# An antibody Fv against a RES family NAD+ phosphorylase

A lysine on a loop of the target, a RES family NAD+ phosphorylase from Spirosomataceae, was the most distinctive residue of the site: both chains of the starting antibody reached it. All structures and outcomes described here came from computation, and none was measured in the laboratory.

Target sequence: MLLYRIADNRFAGDLSGTGGLFVSGRWHRQGTRIVYLASSVPLAMLEVLVHTPRRPEGRSLVTVELPDSASVLTVNPDALPKNWRSFPYIDELADMTEQWIAEGKTWLFKIPSAPCPTEFNYLLNPLHQEHSTLRIVSIDPYSFDERLK

Starting design: VH: DVQLQESGPSLVKPSQTLSLTCSVTGDSIKKGSWSWIRKFPGNRLEYMGYVAKFGLFNYNPSLKSRISITRDTSKNQYYLDLNSVTTEDTATYYCANTNDAYWGQGTLVTVSA VL: DIVLTQSPATLSVTPGNSVSLSCRASQSVLKSLHWYQQKSHESPRLLIKYTDELVSGIPSRFSGSGSGTDFTLSINSVETEDFGMYFCQQDNSSAETFGGGTKLEIK

Structure prediction before any mutation:
């Protein structure tokens, strides 16, 4: 299956999850090696746009391929707290992610998108043995349509 | 003592949905991982999937479009739904917690016209 | 998926003799390989977890060894109650898989 990320040109090829060591996100605490990928290019665009005050520049579209047999633990959106999409982020989401990492049984953690909750993003555990099966298909310069910001 | 007990129909027609219930006593399903596993004629075992803490779930990729595993923590029960069954889905179905080595007795489900 | 290949398919043994059952994985499962016994009309019974950890209540004549891709279940001095099916199972990946089984029968 194909997954996508729009990332800063300087880090586009880095799928080690090193960024999670230095910053937190909705689903992880600072100090967590983790990779976020979107299920589609439009979803990857939306995830960048909601976190930037101006039209993003200096970005690359990273397309990766995973085996169809990739191991996945899935969040049921109906089981989430009603405020899971809020800012500041609620601790329970990071707790779920830490439980997933501590068990270490799946490579992927399939989570709903906060800006588009009927769509899914994937967290990858770069320390899982299956991570070696990840293949970068392409890294292409990416620019946003001027009407988006 | 922890006990798991499967319940549901023993006969299902092709193209219908197979629905089973696992009732758990002696432990809470709020924690841990609670699985469905089936044994085909000829003694082949197949992991189907599990439901876990926070309602997290994992499905065998070979079943991913047909399977649903859910839970009701107020009843201490978890469920299997397998859609669009064929005669190849005839098997003995077990509910299990494989981490703590608890298994139900199994229930034979036959898929036949 | 990780394929587990058990050999032999059937093993005939006289009670009192020792046997070894083989399980080979198509890729490494580290130590996340477990052994079950299943007798006719019974649920599987866990014998060995994580390659070599004997489960409480299982006789000490059972032992496990191996790592990575090659694993062995050993039964020292087989007793008549030991006859039945033996399965290996891996859960290193969430797509848990089982071996095809070895039937241990009286010679």
């Amino acid at each position: 299956m194909l997954l996508y990320r729009i990332a800063d040109n300087r880090f586009a090829g880095d799928l080690s999850g090193t960024g999670g060591l230095f910053v937190s996100g909705r689903w992880h605490r600072q100090g967590t090696r983790i990779v976020y990928l979107a299920s589609s290019v439009p979803l990857a665009m939306l995830e960048v746009l909601v976190h930037t005050p101006r039209r993003p520049e200096g970005r690359s579209l990273v397309t990766v391929e995973l085996p169809d047999s990739a191991s996945v633990l899935t969040v049921n959106p109906d089981a989430l707290p009603k405020n899971w999409r809020s800012f500041p982020y609620i601790d329970e989401l990071a707790d779920m992610t830490e439980q997933w990492i501590a068990e270490g049984k799946t490579w992927l953690f399939k989570i709903p998108s906060a800006p588009c909750p009927t769509e899914f993003n994937y967290l990858l555990n770069p320390l899982h043995q299956e991570h070696s099966t990840l293949r970068i298909v392409s890294i292409d310069p990416y620019s946003f349509d001027e009407r988006l910001k | 003592d922890v006990q798991l007990q499967e319940s549901g129909p023993s006969l299902v027609k092709p193209s219908q949905t197979l629905s089973l219930t696992c009732s758990v006593t002696g432990d809470s399903i709020k924690k841990g991982s609670w699985s469905w596993i089936r044994k085909f004629p000829g003694n082949r075992l197949e992991y189907m999937g599990y439901v876990a803490k926070f309602g997290l779930f994992n499905y065998n990729p070979s079943l991913k479009s047909r399977i649903s595993i859910t839970r009701d923590t107020s009843k201490n029960q978890y469920y299997l739904d397998l859609n669009s069954v064929t005669t190849e889905d005839t098997a003995t179905y077990y509910c299990a917690n494989t981490n703590d080595a608890y298994w139900g007795q199994g229930t034979l489900v036959t898929v036949s016209a | 998926d990780i394929v587990l290949t058990q050999s032999p398919a059937t093993l005939s043994v006289t009670p009192g003799n020792s046997v070894s059952l083989s399980c080979r994985a198509s890729q490494s499962v580290l130590k996340s390989l477990h052994w079950y016994q299943q007798k006719s009309h019974e649920s599987p019974r866990l014998l060995i977890k994580y390659t070599d950890e004997l489960v409480s209540g299982i006789p000490s004549r059972f032992s496990g060894s191996g790592s990575g891709t090659d694993f062995t279940l050993s039964i020292n001095s087989v007793e008549t109650e030991d006859f039945g099916m033996y399965f290996c199972q891996q859960d290193n990946s969430s797509a848990e898989t089982f071996g095809g089984g070895t039937k241990l029968e009286i010679k």

Numbering runs sequentially along each chain, not by an antibody scheme, and binder residues are marked heavy or light.

That lysine, target K105, formed a salt bridge with light D91, a backbone hydrogen bond with light S94 and a hydrogen bond with heavy N99. Heavy CDR-H2 lay along the target strand from V72 to T74, while light S28 and N92 hydrogen-bonded to target Q129.

## The heavy and light loops around the site

The first variant combined heavy F to V at position 54 with heavy N to D at position 99, and predicted binding was far weaker. Heavy F54 had rested on target M96, and heavy N99 had bonded to target K105. The variant could not be placed reliably on the target, and either swap may have been responsible.

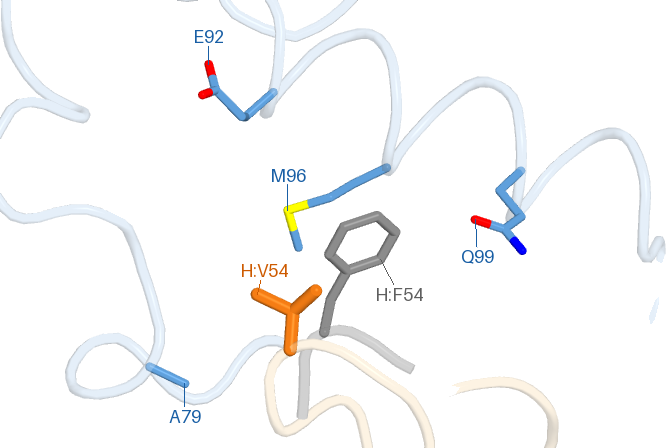
Heavy F to V at position 54, with the old side chain gray, the new one orange, and target A79, E92, M96 and Q99 blue. Each close-up shows one of several predicted models, with close polar atoms joined by dashes; the text follows the consensus of the predictions, so the two can differ.

Heavy F to Y at position 57, together with light L to W at position 30, was strongly disfavored by the calculation. Heavy F57 had paired its backbone with target T74 and lain against T74 and N76, whereas light L30 had only grazed target Q129. Both swaps added bulk, but no dependable complex emerged to show which mattered.

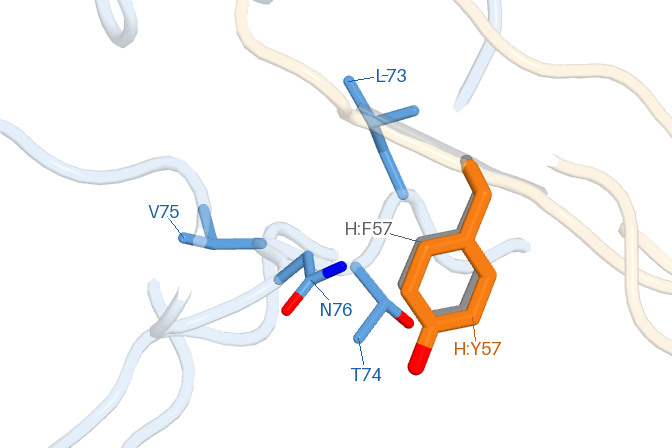
Heavy F to Y at position 57, beside target L73, T74, V75 and N76.

With heavy F to L at position 57 and light D to A at position 91, the modelled interface deteriorated sharply. The pair removed both the ring over target T74 and N76 and the negative charge that met target K105. Either loss could explain why no clear binding mode remained, and the starting design stayed the running best.

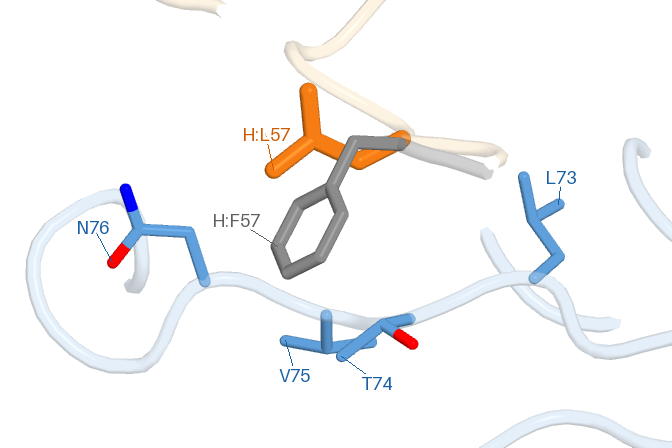
Heavy F to L at position 57, laid onto the earlier design's pose, with target L73 to N76.

## Heavy position 54 and the target helix

A variant with heavy F to W at position 54 and light L to N at position 30 was predicted to bind more tightly. Where phenylalanine had touched target M96, tryptophan spread across E92, D95, M96 and Q99 and hydrogen-bonded to E92. A broad indole with an NH donor plausibly suited this partly acidic helix face, though its share of the gain was not isolated. Light N30 made no lasting contact. Target K105 lost its bond to heavy N99 but gained one to the backbone of light D91. Both swaps entered the running best.

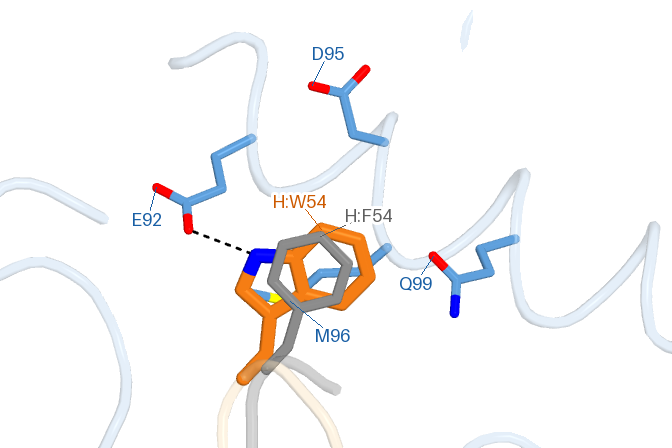
Heavy F to W at position 54, with target E92, D95, M96 and Q99.

Heavy W to F at position 54, paired with light S to D at position 32, left predicted binding about the same. Phenylalanine lost the hydrogen bond to target E92 but now covered the same helix residues as tryptophan, and light position 32 had no stable contact in either form. The hydrogen bond therefore seemed dispensable, unless the light swap compensated indirectly. Neither swap was kept.

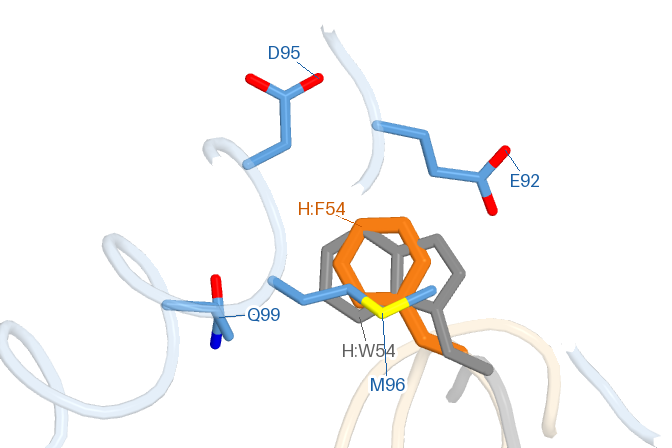
Heavy W to F at position 54, with target E92, D95, M96 and Q99.

## Heavy CDR-H3

Heavy A to L at position 101 was predicted to impair binding. Neither side chain held a contact with the target, yet light D91 and S94 lost their bonds to target K105, including the salt bridge, and light S94 settled against target S71. The larger residue may have shifted the neighboring loops, disturbing the lysine's partners from a distance.

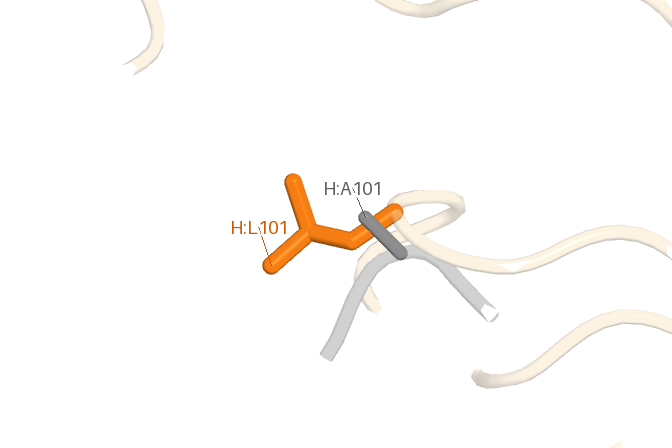
Heavy A to L at position 101, with no target residue near enough to be drawn.

## Heavy position 57 and the target strand

Heavy F to T at position 57 made predicted binding much weaker, and the antibody no longer had a trustworthy placement. Threonine could in principle have made the same backbone bond to target T74, so the likelier cause was losing the ring that covered T74 and N76.

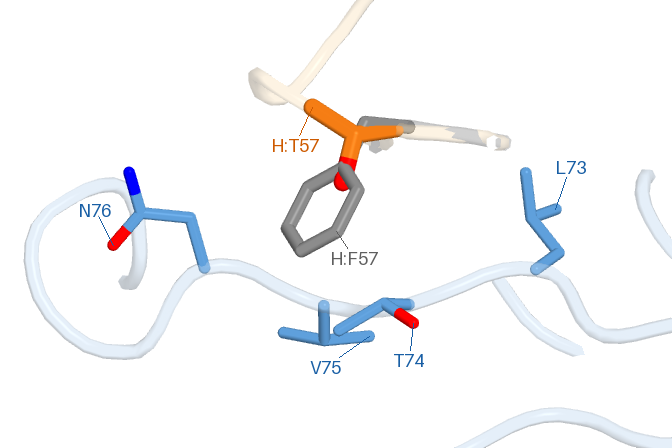
Heavy F to T at position 57, beside target L73 to N76.

Heavy F to Y at position 57, this time alone, was favored by the calculation and joined the running best. Tyrosine kept the backbone bond to target T74 and the packing against T74 and N76, so the contacts did not explain the gain. The result cast suspicion on light W30 in the earlier pairing, although the background had since changed.

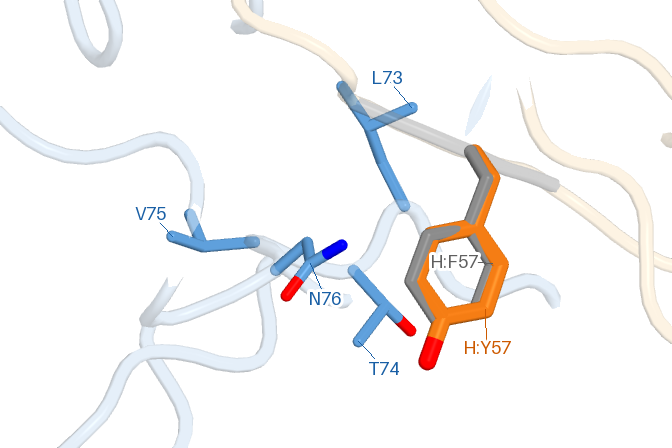
Heavy F to Y at position 57, beside target L73 to N76.

## Light CDR-L3 and heavy CDR-H2

After light S to D at position 93, the modelled interface deteriorated severely, leaving no credible arrangement of the complex. The serine had only brushed target S71, K105 and E130. A negative charge there may have been repelled by target E130 or may have disturbed the pairing around K105.

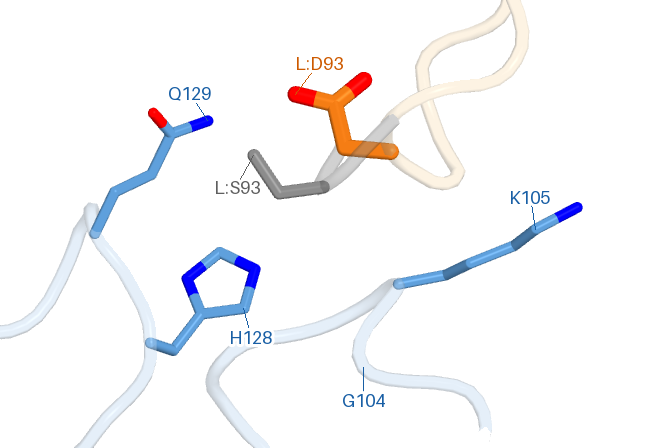
Light S to D at position 93, near target G104, K105, H128 and Q129.

A variant carrying heavy K to G at position 53 and heavy Y to R at position 57 was predicted to bind far more weakly. Heavy K53 had just reached target Q99, while heavy Y57 had covered T74 and N76. The new geometry was too uncertain to interpret: glycine may have loosened the loop, or arginine may have been a poor substitute for the ring.

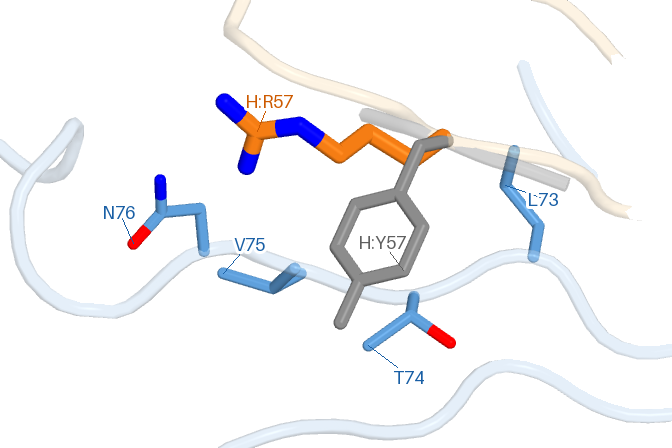
Heavy Y to R at position 57, laid onto the earlier design's pose, with target L73 to N76.

Heavy L to I at position 56 was predicted to impair binding greatly. Leucine had nestled among target L73, V75 and F109, and with isoleucine no reliable complex was found. The two are equal in size, but isoleucine branches nearer the backbone, which suggested that this hydrophobic patch was selective for shape.

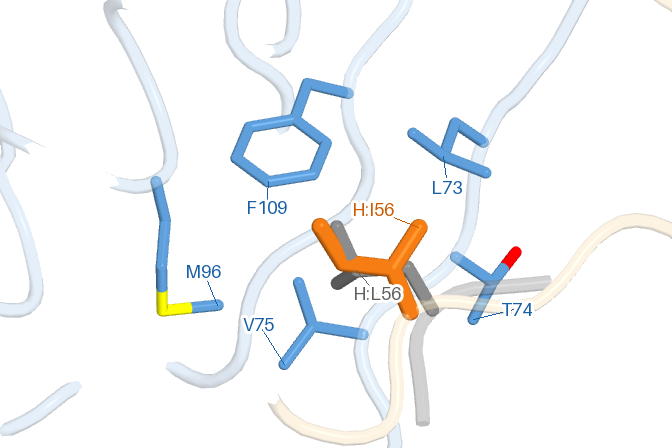
Heavy L to I at position 56, with target L73, T74, V75, M96 and F109.

Heavy Y to F at position 50 plus light S to D at position 94 was heavily disfavored by the calculation. Heavy Y50 had leaned on target L73, and light S94 had paired backbones with target K105. With no dependable placement, the lost hydroxyl could not be separated from the added charge. The running best stayed as it was.

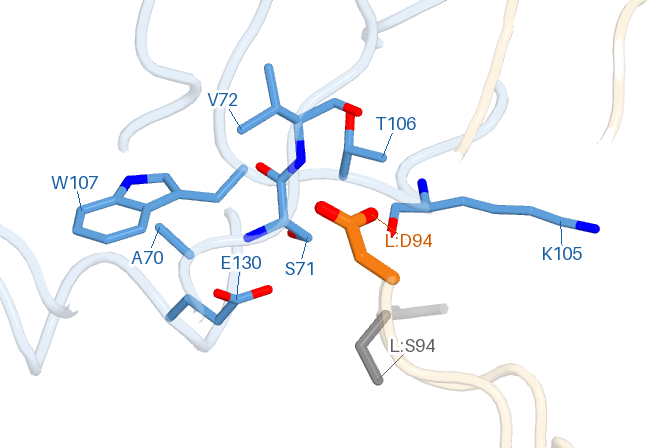
Light S to D at position 94, laid onto the earlier design's pose, with target residues including S71, K105, T106 and E130.

With light N to K at position 92 and light S to A at position 94, the modelled interface improved, and both swaps were carried forward. Light K92 only skimmed target G104, K105 and Q129, as the asparagine had in the running best. Light A94 kept the backbone bond to target K105, which needs no side-chain hydroxyl. Between them, light S93 gained a hydrogen bond to target E130, perhaps through a small loop adjustment that either swap could have caused.

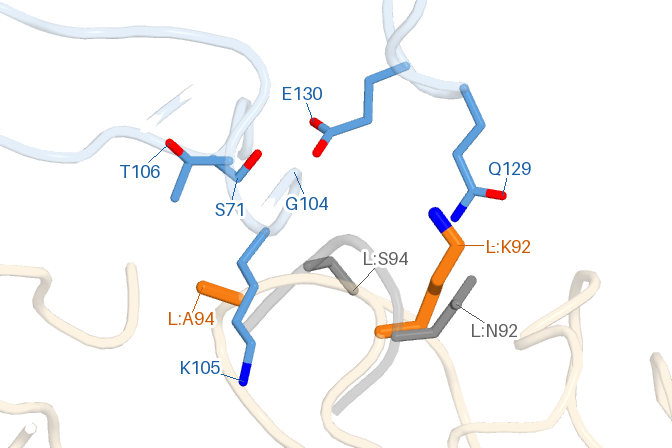
Light S to A at position 94 and N to K at position 92, with target S71, G104, K105, T106, Q129 and E130.

## Heavy CDR-H2 along the target strand

Heavy Y to N at position 57 gave far weaker predicted binding and no well-defined complex. Like threonine, the small polar asparagine probably could not replace the broad face that a ring presented to target T74 and N76.

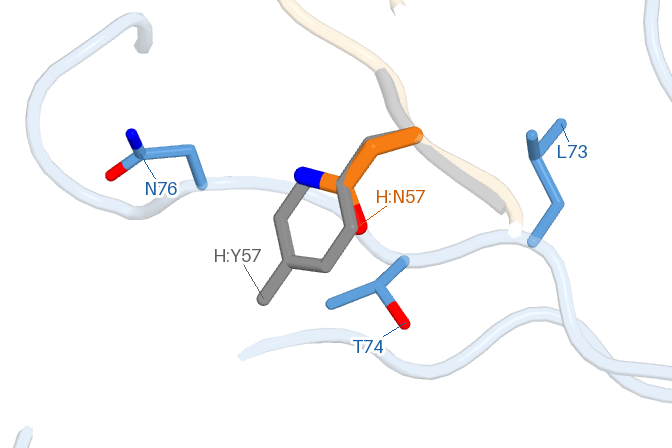
Heavy Y to N at position 57, beside target L73, T74 and N76.

Heavy Y to L at position 57 was disfavored by the calculation, though less drastically. Leucine retained the backbone bond to target T74 but lost the packing on T74 and N76, suggesting that hydrophobicity alone was insufficient. Elsewhere, heavy K64 gained a hydrogen bond to the backbone of target D68, and light S93 lost its bond to target E130. Tyrosine stayed in the running best.

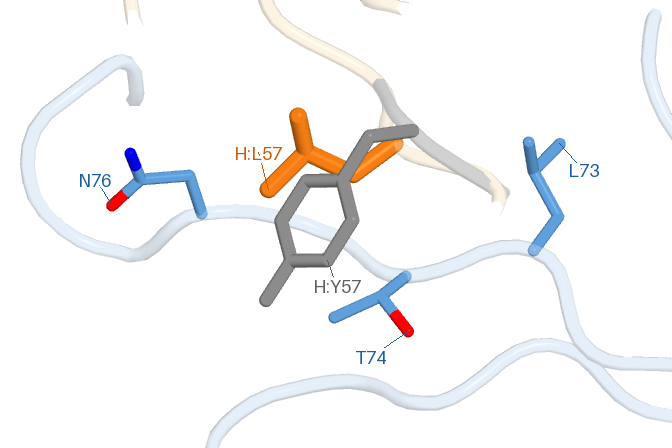
Heavy Y to L at position 57, beside target L73, T74 and N76.

Heavy N to Y at position 58 was predicted to improve binding and was kept. Asparagine had hydrogen-bonded to the backbone of target V72, whereas tyrosine lay against target S71 and T106. The added packing apparently outweighed losing both that bond and the one between light S93 and target E130.

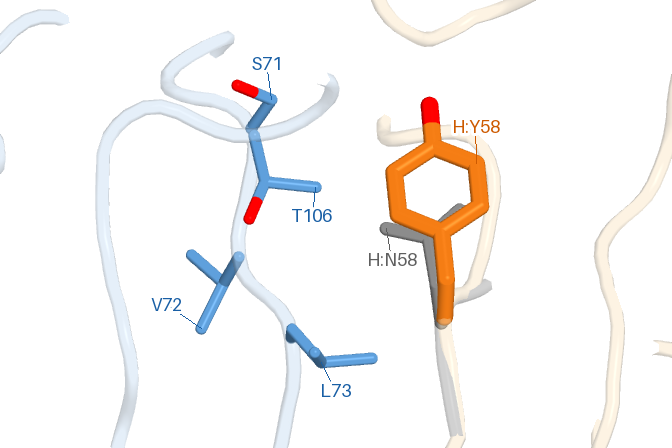
Heavy N to Y at position 58, with target S71, V72, L73 and T106.

## The whole interface

That last variant was the best overall, with far stronger predicted binding than the start. It carried heavy W54, Y57 and Y58 and light N30, K92 and A94.

Final design: VH: DVQLQESGPSLVKPSQTLSLTCSVTGDSIKKGSWSWIRKFPGNRLEYMGYVAKWGLYYYNPSLKSRISITRDTSKNQYYLDLNSVTTEDTATYYCANTNDAYWGQGTLVTVSA VL: DIVLTQSPATLSVTPGNSVSLSCRASQSVNKSLHWYQQKSHESPRLLIKYTDELVSGIPSRFSGSGSGTDFTLSINSVETEDFGMYFCQQDKSAAETFGGGTKLEIK

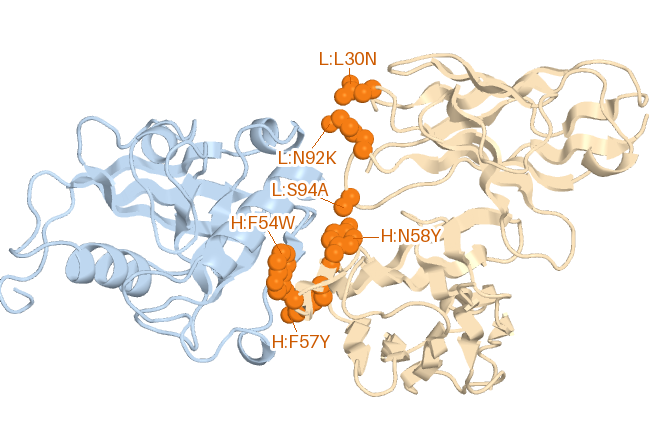
The whole final complex, with the target pale blue, the binder pale orange and the side chains that differ from the start as orange spheres.

Heavy CDR-H2 carried most of the modelled packing. The predictions favored leucine at heavy 56 against target L73, V75 and F109, an aromatic ring, preferably tyrosine, at heavy 57 over target T74 and N76, and tyrosine at heavy 58 against target S71 and T106. At heavy 54, either tryptophan or phenylalanine covered the target helix. Heavy Y50 on target L73 and heavy P61 on target S69 completed this surface.

On the light side, the predictions favored keeping target K105 engaged, with aspartate at light 91 for the salt bridge and a small neutral residue at light 94 for the backbone bond. They also preferred serine to aspartate at light 93, which ended with a hydrogen bond to target H128.

The swaps to avoid, by these predictions, were nonaromatic residues at heavy 57, isoleucine at heavy 56, leucine at heavy 101 and aspartate at light 93. Valine at heavy 54, tryptophan at light 30, alanine at light 91 and aspartate at light 94 were also suspect, but each was disfavored only alongside another swap.